Client: The target is a META domain-containing protein from Rhodobacterales.

Target sequence: MKYLICAAALVTLFSGCKKDETVRAYGGGDATWKLVELNGTTFAADATIAFPEKGKITGTGPCNEFASTIEVPYPWFKAGQIQSSRKACPALAAETAYFRALTDATLVEVSDQVMILSNTDGLSLVFKALEQ

Starting minibinder: GAKDYMYIFEFYNSNGEVATFLQITPEDDPIPKEEALQLAIEYADDVGIDKEELKEAIENGNYKDEVEDFPESLQ

Predicted structure:
């Protein structure tokens, strides 16, 4: 059954060549991003997001490290399930607001050292690049 | 909009120490607990939790779990 083996091999090769179309490929992957404003107000706690691998989100909230997924193409944004530790700290309310905002974002724009997450209901998260 | 939910897992080891794991799901339907535990193992390293201690806690039943609504706003 030589043709069946060739067909299976072709499928596996094709699957291994998928191109990254997410925000990571359009500047998001070039830095770790620090949240500086949430809905027009300075975000006073430490919070970050990064796109270290295809389909992957990592970062830190004010209290806890987190991870999630992203599989929608740029300029769309859709965080998958958020995985996080749950350490108690004074900024836990700010962290919950940050995770809530990440869950609600549907759009992303990267321009130079600035990344903006938003949606059509007035949500806005402004990030600045920490590293290049 | 429907509300999102979260799993909260408290894990224990032979020393009685606790690692707490949070999973926020942006959909209305909670995933099965067994699937949630596997995701906790998968992401343990990314959130600074020792994967092998987590696996052992799960295998021995040394954990507590709880499902809550994920708050819409806390600003």
């Amino acid at each position: 059954m030589k043709y069946l083996i060739c067909a299976a091999a072709l499928v596996t090769l094709f699957s291994g060549c998928k191109k990254d179309e997410t925000v990571r490929a359009y500047g998001g992957g070039d830095a770790t991003w620090k949240l500086v404003e949430l809905n027009g107000t300075t975000f006073a706690a430490d919070a970050t997001i990064a796109f270290p691998e295809k389909g992957k989100i990592t970062g830190t909230g004010p209290c806890n490290e987190f991870a999630s997924t992203i599989e929608v193409p740029y300029p769309w944004f859709k965080a998958g399930q958020i995985q996080s530790s749950r350490k108690a700290c004074p900024a836990l309310a700010a962290e919950t607001a940050y995770f809530r905002a990440l869950t609600d974002a549907t759009l992303v724009e990267v321009s130079d050292q600035v990344m903006i997450l938003s949606n059509t209901d007035g949500l806005s998260l402004v990030f600045k690049a920490l590293e290049q | 909009g429907a509300k999102d939910y979260m799993y909260i897992f408290e894990f224990y080891n032979s020393n009685g120490e606790v690692a707490t794991f949070l999973q926020i799901t942006p959909e209305d339907d909670p995933i099965p607990k067994e699937e949630a535990l596997q995701l906790a193992i998968e992401y343990a390293d990314d959130v600074g939790i020792d994967k092998e201690e987590l696996k052992e806690a799960i295998e021995n039943g040394n954990y507590k779990d709880e499902v809550e609504d994920f708050p819409e706003s806390l600003q």

Consultant: Every structure and binding effect discussed here is a prediction rather than a measurement.

Client: Would D4R/Q23E in the starting binder be a gain or a loss for binding?

Consultant: A large predicted loss. The binder's loop residue D4 forms a salt bridge with target R100, and Q23, on its second strand, hydrogen-bonds to target Q83. The mutant cannot be placed reliably on the target. Repulsion between the arginines is plausible, but either substitution could be responsible. The starting design remains the incumbent.

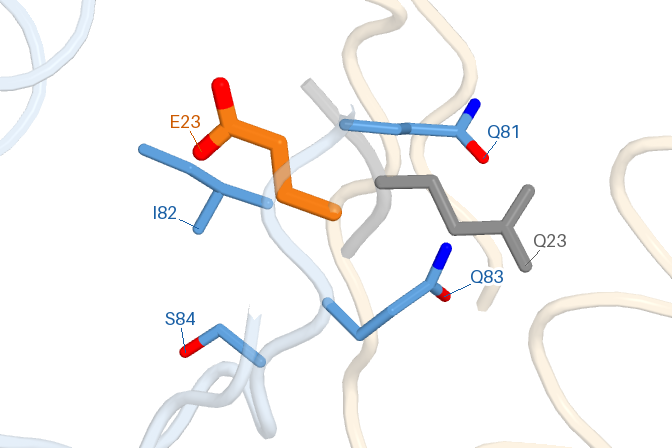
Q23E is overlaid on the earlier pose near target Q81, I82, Q83 and S84, with the old side chain gray, the new one orange and target residues blue. Dashes in these pictures mark polar contacts in a single prediction; the text goes by what most predictions agree on, which may be fewer bonds.

Client: Which direction does binding move with L22Q/D46T?

Consultant: Upward, in the prediction. On the second strand, Q22 keeps leucine's backbone hydrogen bond to target S84, and now lies against target S84 and R86, hydrogen-bonding to the latter. An amide seems to suit that polar patch. In the binder's helix, D46T trades a salt bridge with target K56 for glancing contacts. The effects cannot be separated, and both substitutions enter the incumbent.

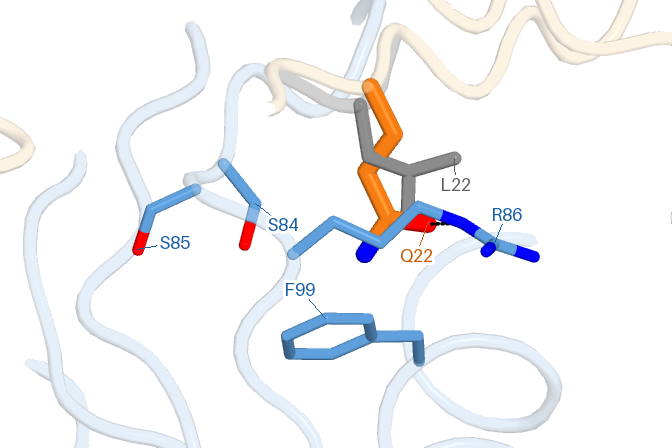
L22Q is shown with target S84, S85, R86 and F99.

Client: In what direction, if any, would F70I move binding?

Consultant: Sharply downward, as modelled. F70, on the binder's third strand, rests against F99 and R100 in a target helix, and its backbone hydrogen-bonds to R100. Isoleucine still touches R100 but loses that bond and the F99 contact, while binder I24 parts from target I82. The shorter, branched side chain probably cannot fill the ring's place.

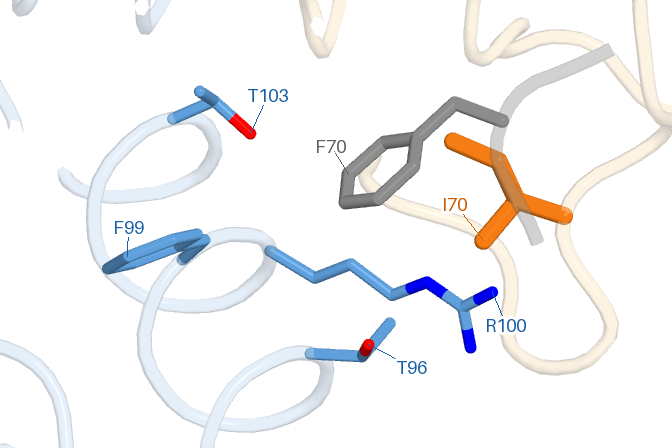
F70I appears beside target T96, F99, R100 and T103.

Client: Is D4S/Q22R tolerated without loss of affinity?

Consultant: No, predicted affinity falls steeply, and no dependable bound arrangement emerges. Serine cannot replace D4's salt bridge with target R100, and Q22R puts a positive charge where glutamine hydrogen-bonds to target R86, itself positive. Either could hurt.

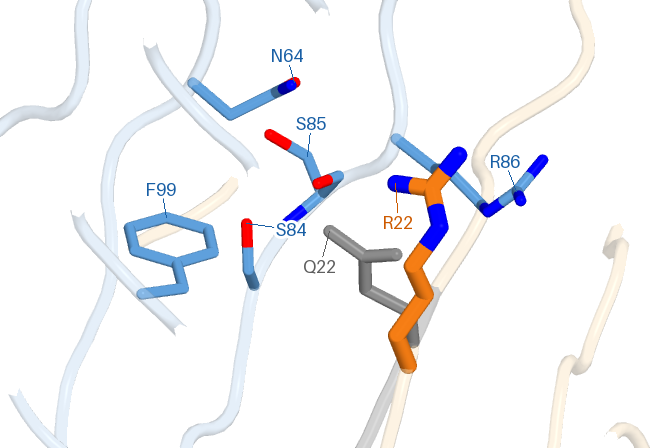
Q22R is overlaid on the earlier pose near target N64, S84, S85, R86 and F99.

Client: Would D4Y be a stronger or a weaker candidate?

Consultant: Weaker, the predictions suggest. Tyrosine lies along target R100, T103 and D104, hydrogen-bonding to D104 and the T103 backbone. Being neutral, it gives up the salt bridge with R100, and the added contacts apparently do not repay that loss.

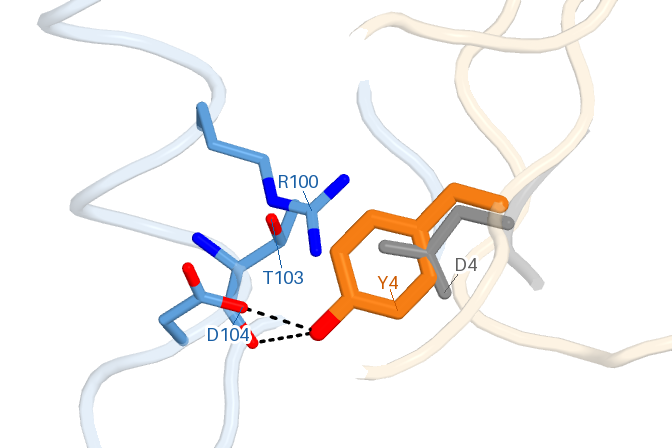
D4Y is shown with target R100, T103 and D104.

Client: Would I24P/F70L be a gain or a loss?

Consultant: A heavy computed loss, with no trustworthy placement. I24, on the binder's second strand, pairs backbone to backbone with target I82 and nestles against target I82 and F99. Proline lacks the amide hydrogen used in strand pairing, and F70L removes the binder's ring from F99. Both may undermine the same hydrophobic patch.

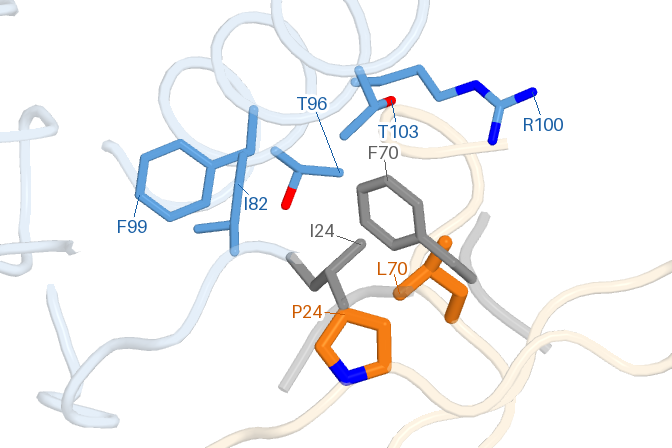
I24P and F70L appear with target I82, T96, F99, R100 and T103.

Client: Which direction does binding move with I24Y?

Consultant: Far downward, by prediction. Isoleucine fits against target I82 and F99, whereas the tyrosine mutant has no convincing bound position. With no new contacts to inspect, I can only infer that the larger ring and its hydroxyl are hard to accommodate.

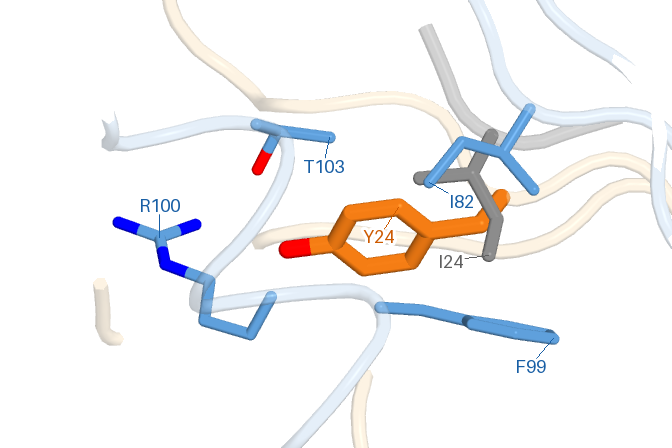
I24Y is shown near target I82, F99, R100 and T103.

Client: In what direction, if any, would Q23R/S73H move binding?

Consultant: Steeply downward, as computed. Binder R23 still lies against target Q81 and Q83, but its hydrogen bond moves from Q83 to Q81. In a binder loop, H73 keeps serine's contact with target R100 and also reaches target A97. These modest shifts do not explain so large a drop.

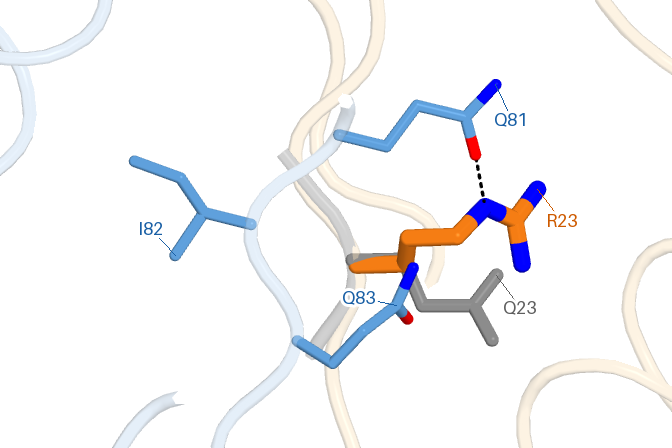
Q23R appears beside target Q81, I82 and Q83.

Client: Is Q23I tolerated without loss of affinity?

Consultant: Yes, and predicted affinity even improves. Isoleucine gives up the hydrogen bond to target Q83 but stays against target Q81 and Q83. Binder T25 swaps its hydrogen bond to Q81 for close contact, and binder P26 now touches target Q81 and T103. Beta-branched residues favor strands, so isoleucine may steady the pairing with the target. Q23I joins the incumbent.

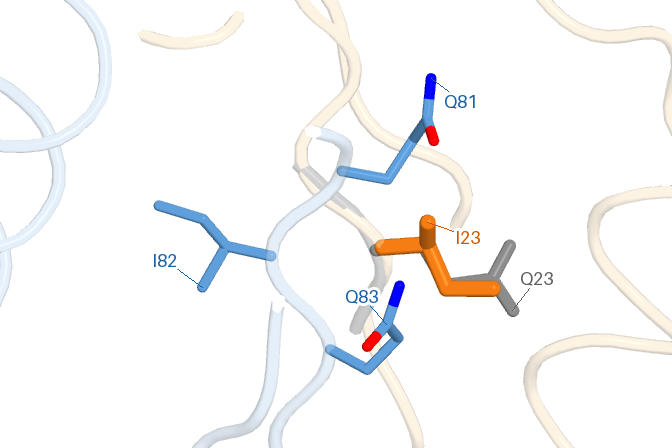
Q23I is shown with target Q81, I82 and Q83.

Client: Would T20V/F70Y be a stronger or a weaker candidate?

Consultant: It is expected to be weaker. On the second strand, V20 preserves threonine's contact and backbone hydrogen bond with target R86. Y70 hydrogen-bonds to the target backbone at T96 and R100 but no longer touches F99. I suspect that lost aromatic contact, although the valine's effect is not isolated.

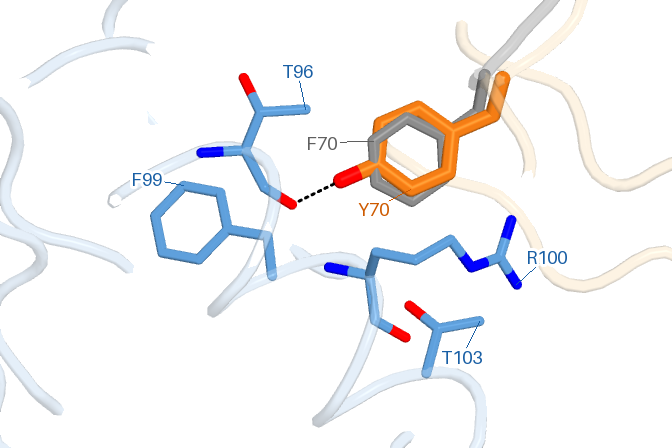
F70Y appears with target T96, F99, R100 and T103.

Client: Would D4K be a gain or a loss?

Consultant: A large modelled loss. Lysine forms a salt bridge with target D104 but sets a positive charge beside target R100, aspartate's former partner. The binder's D28 and D29 also lose their bonds to target K78 and Q81, respectively. Complementing R100 seems to matter more than complementing D104.

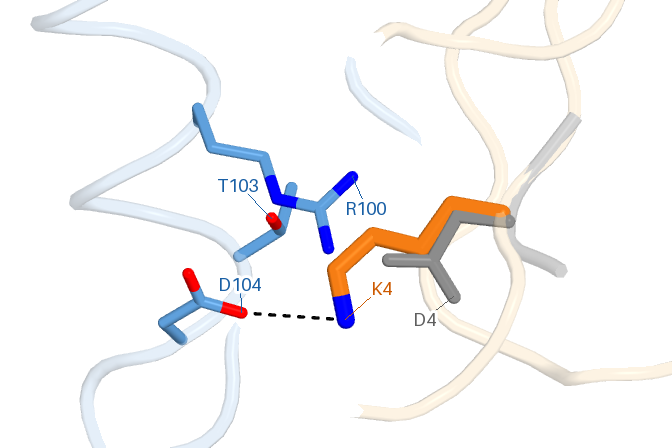
D4K is shown beside target R100, T103 and D104.

Client: Which direction does binding move with D4L?

Consultant: Downward, in the prediction. Leucine leans on target R100 and T103 without forming a salt bridge. Elsewhere, binder P26 leaves target Q81 and T103, and binder D28 loses its pairing with target K78. Hydrophobic contact appears a poor replacement for the negative charge.

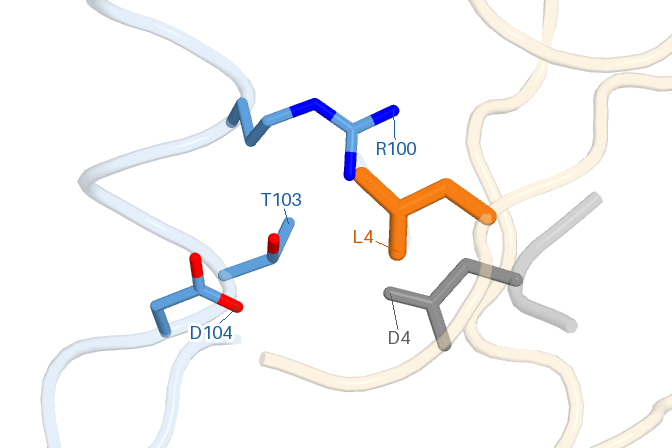
D4L appears with target R100, T103 and D104.

Client: In what direction, if any, would D28A move binding?

Consultant: Strongly downward, as modelled. This binder loop residue forms a salt bridge with target K78, whereas alanine makes no lasting contact. Binder D29 and I31 also let go of target Q81, suggesting that the charge pair holds this stretch of loop in place.

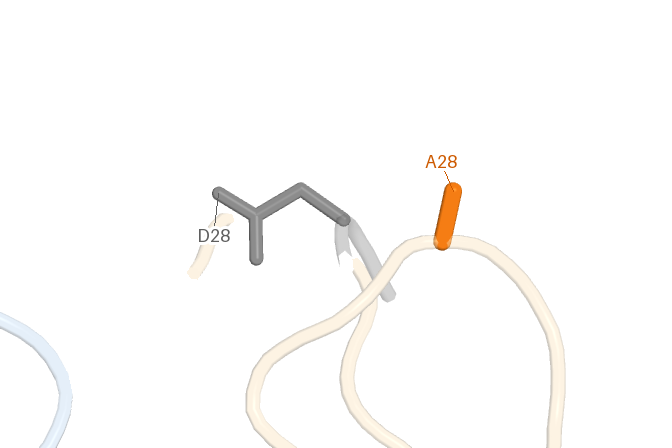
D28A is shown with the old binder laid onto the new pose and no target residue near enough to draw.

Client: Is I24Y/P71W tolerated without loss of affinity?

Consultant: No, computed affinity drops sharply, and the bound arrangement is uncertain. In the incumbent, I24 meets target I82 and F99, while the backbone of P71, on the third strand, hydrogen-bonds to target R100. I24Y alone fares similarly on an earlier incumbent, so this says little about the tryptophan.

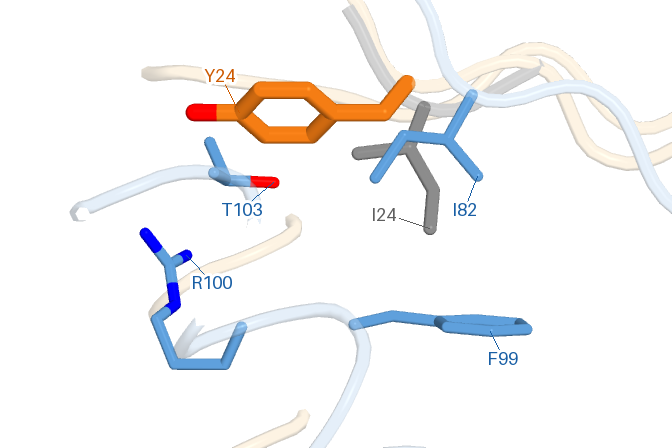
I24Y is overlaid on the earlier pose near target I82, F99, R100 and T103.

Client: Would P26E/L39A be a stronger or a weaker candidate?

Consultant: Much weaker, by prediction, with no reliable complex. The binder's loop residue P26 sits against target G80, Q81 and T103, and its helix residue L39 also touches Q81. Glutamate may loosen the loop, and alanine may leave a gap, but their shares are unknown.

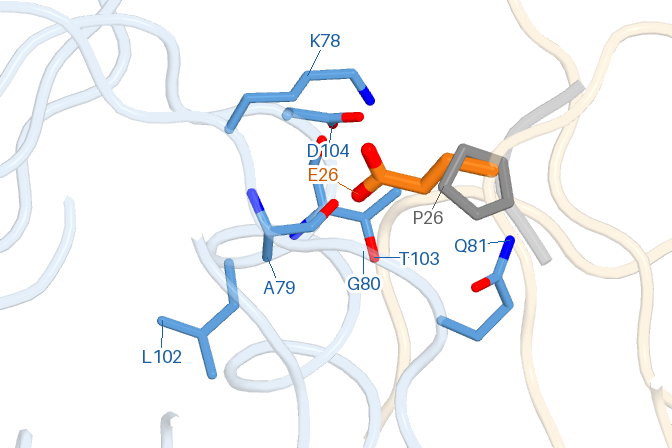
P26E is overlaid on the earlier pose among target residues including K78, G80, Q81 and T103.

Client: Would F70Q be a gain or a loss?

Consultant: A large predicted loss. Glutamine stays against target R100 but misses target F99, and the backbones of binder residues 70 and 71 lose their hydrogen bonds to R100. Isoleucine and tyrosine lose F99 too, which supports the idea that phenylalanine's fit there matters.

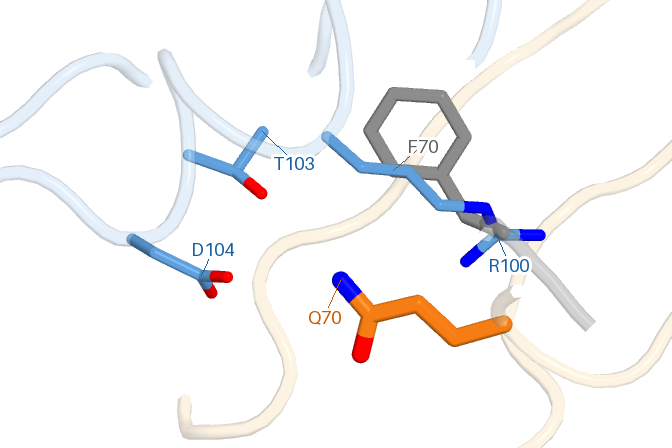
F70Q appears near target R100, T103 and D104, with the old binder laid onto the new pose.

Client: Which direction does binding move with P26S?

Consultant: Downward, as computed. Serine holds none of proline's contacts with target G80, Q81 and T103. Binder T25 regains a hydrogen bond to Q81, but binder L39 leaves that residue, and binder D28 loses its salt bridge with target K78. Proline's ring probably supplies both contact surface and loop rigidity.

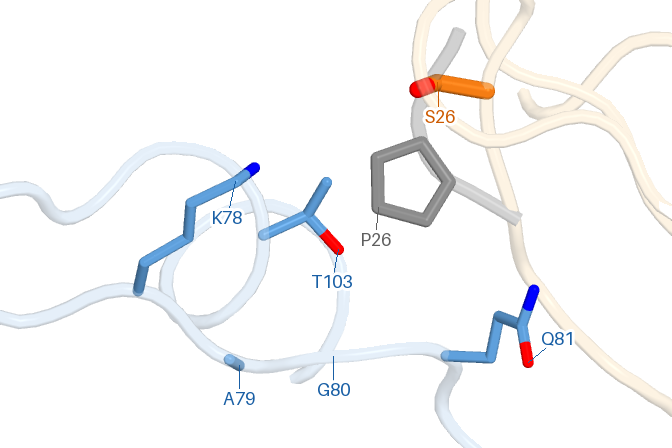
P26S is shown with target K78, A79, G80, Q81 and T103.

Client: In what direction, if any, would D4Q move binding?

Consultant: Far downward, the predictions say. Glutamine touches target R100 and hydrogen-bonds to target T103, but the salt bridge is gone, as are the bonds from binder D28 and D29 to target K78 and Q81. Polarity without charge seems insufficient, though the contacts do not settle why it fares worse than leucine or tyrosine.

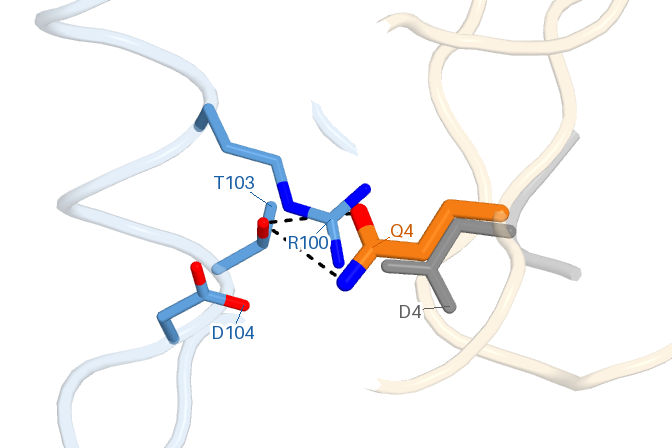
D4Q appears beside target R100, T103 and D104.

Client: Is F21M tolerated without loss of affinity?

Consultant: Yes, and modelled affinity even rises. On the second strand, phenylalanine rests on target Q83, whereas methionine only grazes target Q83 through R86. In the binder's helix, Y43 gains a hydrogen bond to target K56, and V47 gains contact with target E65 and F66. The benefit may be indirect, with a slimmer, flexible side chain letting the helix settle. F21M is carried forward.

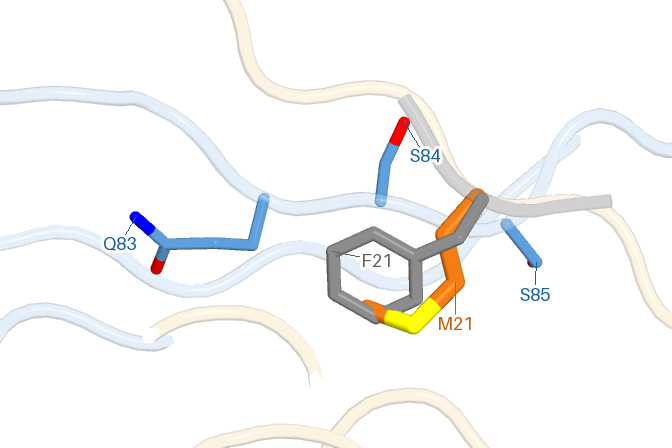
F21M is shown with target Q83, S84 and S85.

Client: Which design is best overall?

Consultant: The one carrying F21M/L22Q/Q23I/D46T. It is predicted to bind far better than the start, with a confidently modelled interface.

Final sequence: GAKDYMYIFEFYNSNGEVATMQIITPEDDPIPKEEALQLAIEYADTVGIDKEELKEAIENGNYKDEVEDFPESLQ

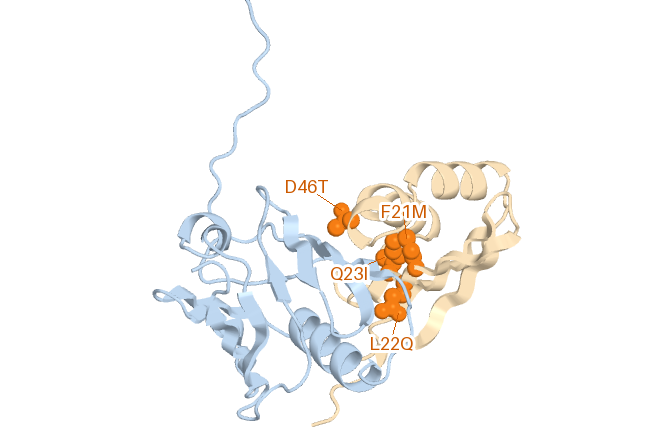
The whole final complex shows the target in pale blue and the binder in pale orange, with side chains that differ from the start as orange spheres.

Client: What does this target want from a binder?

Consultant: The predictions favor a binder strand whose positions 20, 22 and 24 pair backbone to backbone with target R86, S84 and I82. Along it, they favor flexible methionine at 21 and isoleucine at both 23 and 24. Glutamine at 22 offers hydrogen bonds to target S84 and R86, though its benefit is seen only together with D46T.

Against the target helix, they favor phenylalanine at binder position 70, joining I24 on target F99, and aspartate at 4 opposite target R100. In the loop after the pairing strand, they favor proline at 26 near target Q81 and T103, and aspartate at 28 opposite target K78. The binder's helix adds support, with E42 and Y43 at target K56 and V47 at target E65, F66 and S84.

They argue against neutralizing binder D4 or D28, reversing the charge at 4, putting tyrosine at 24, or replacing P26 or F70. A new hydrogen bond is no assurance of better predicted binding when it costs the salt bridge to target R100 or the contact with target F99.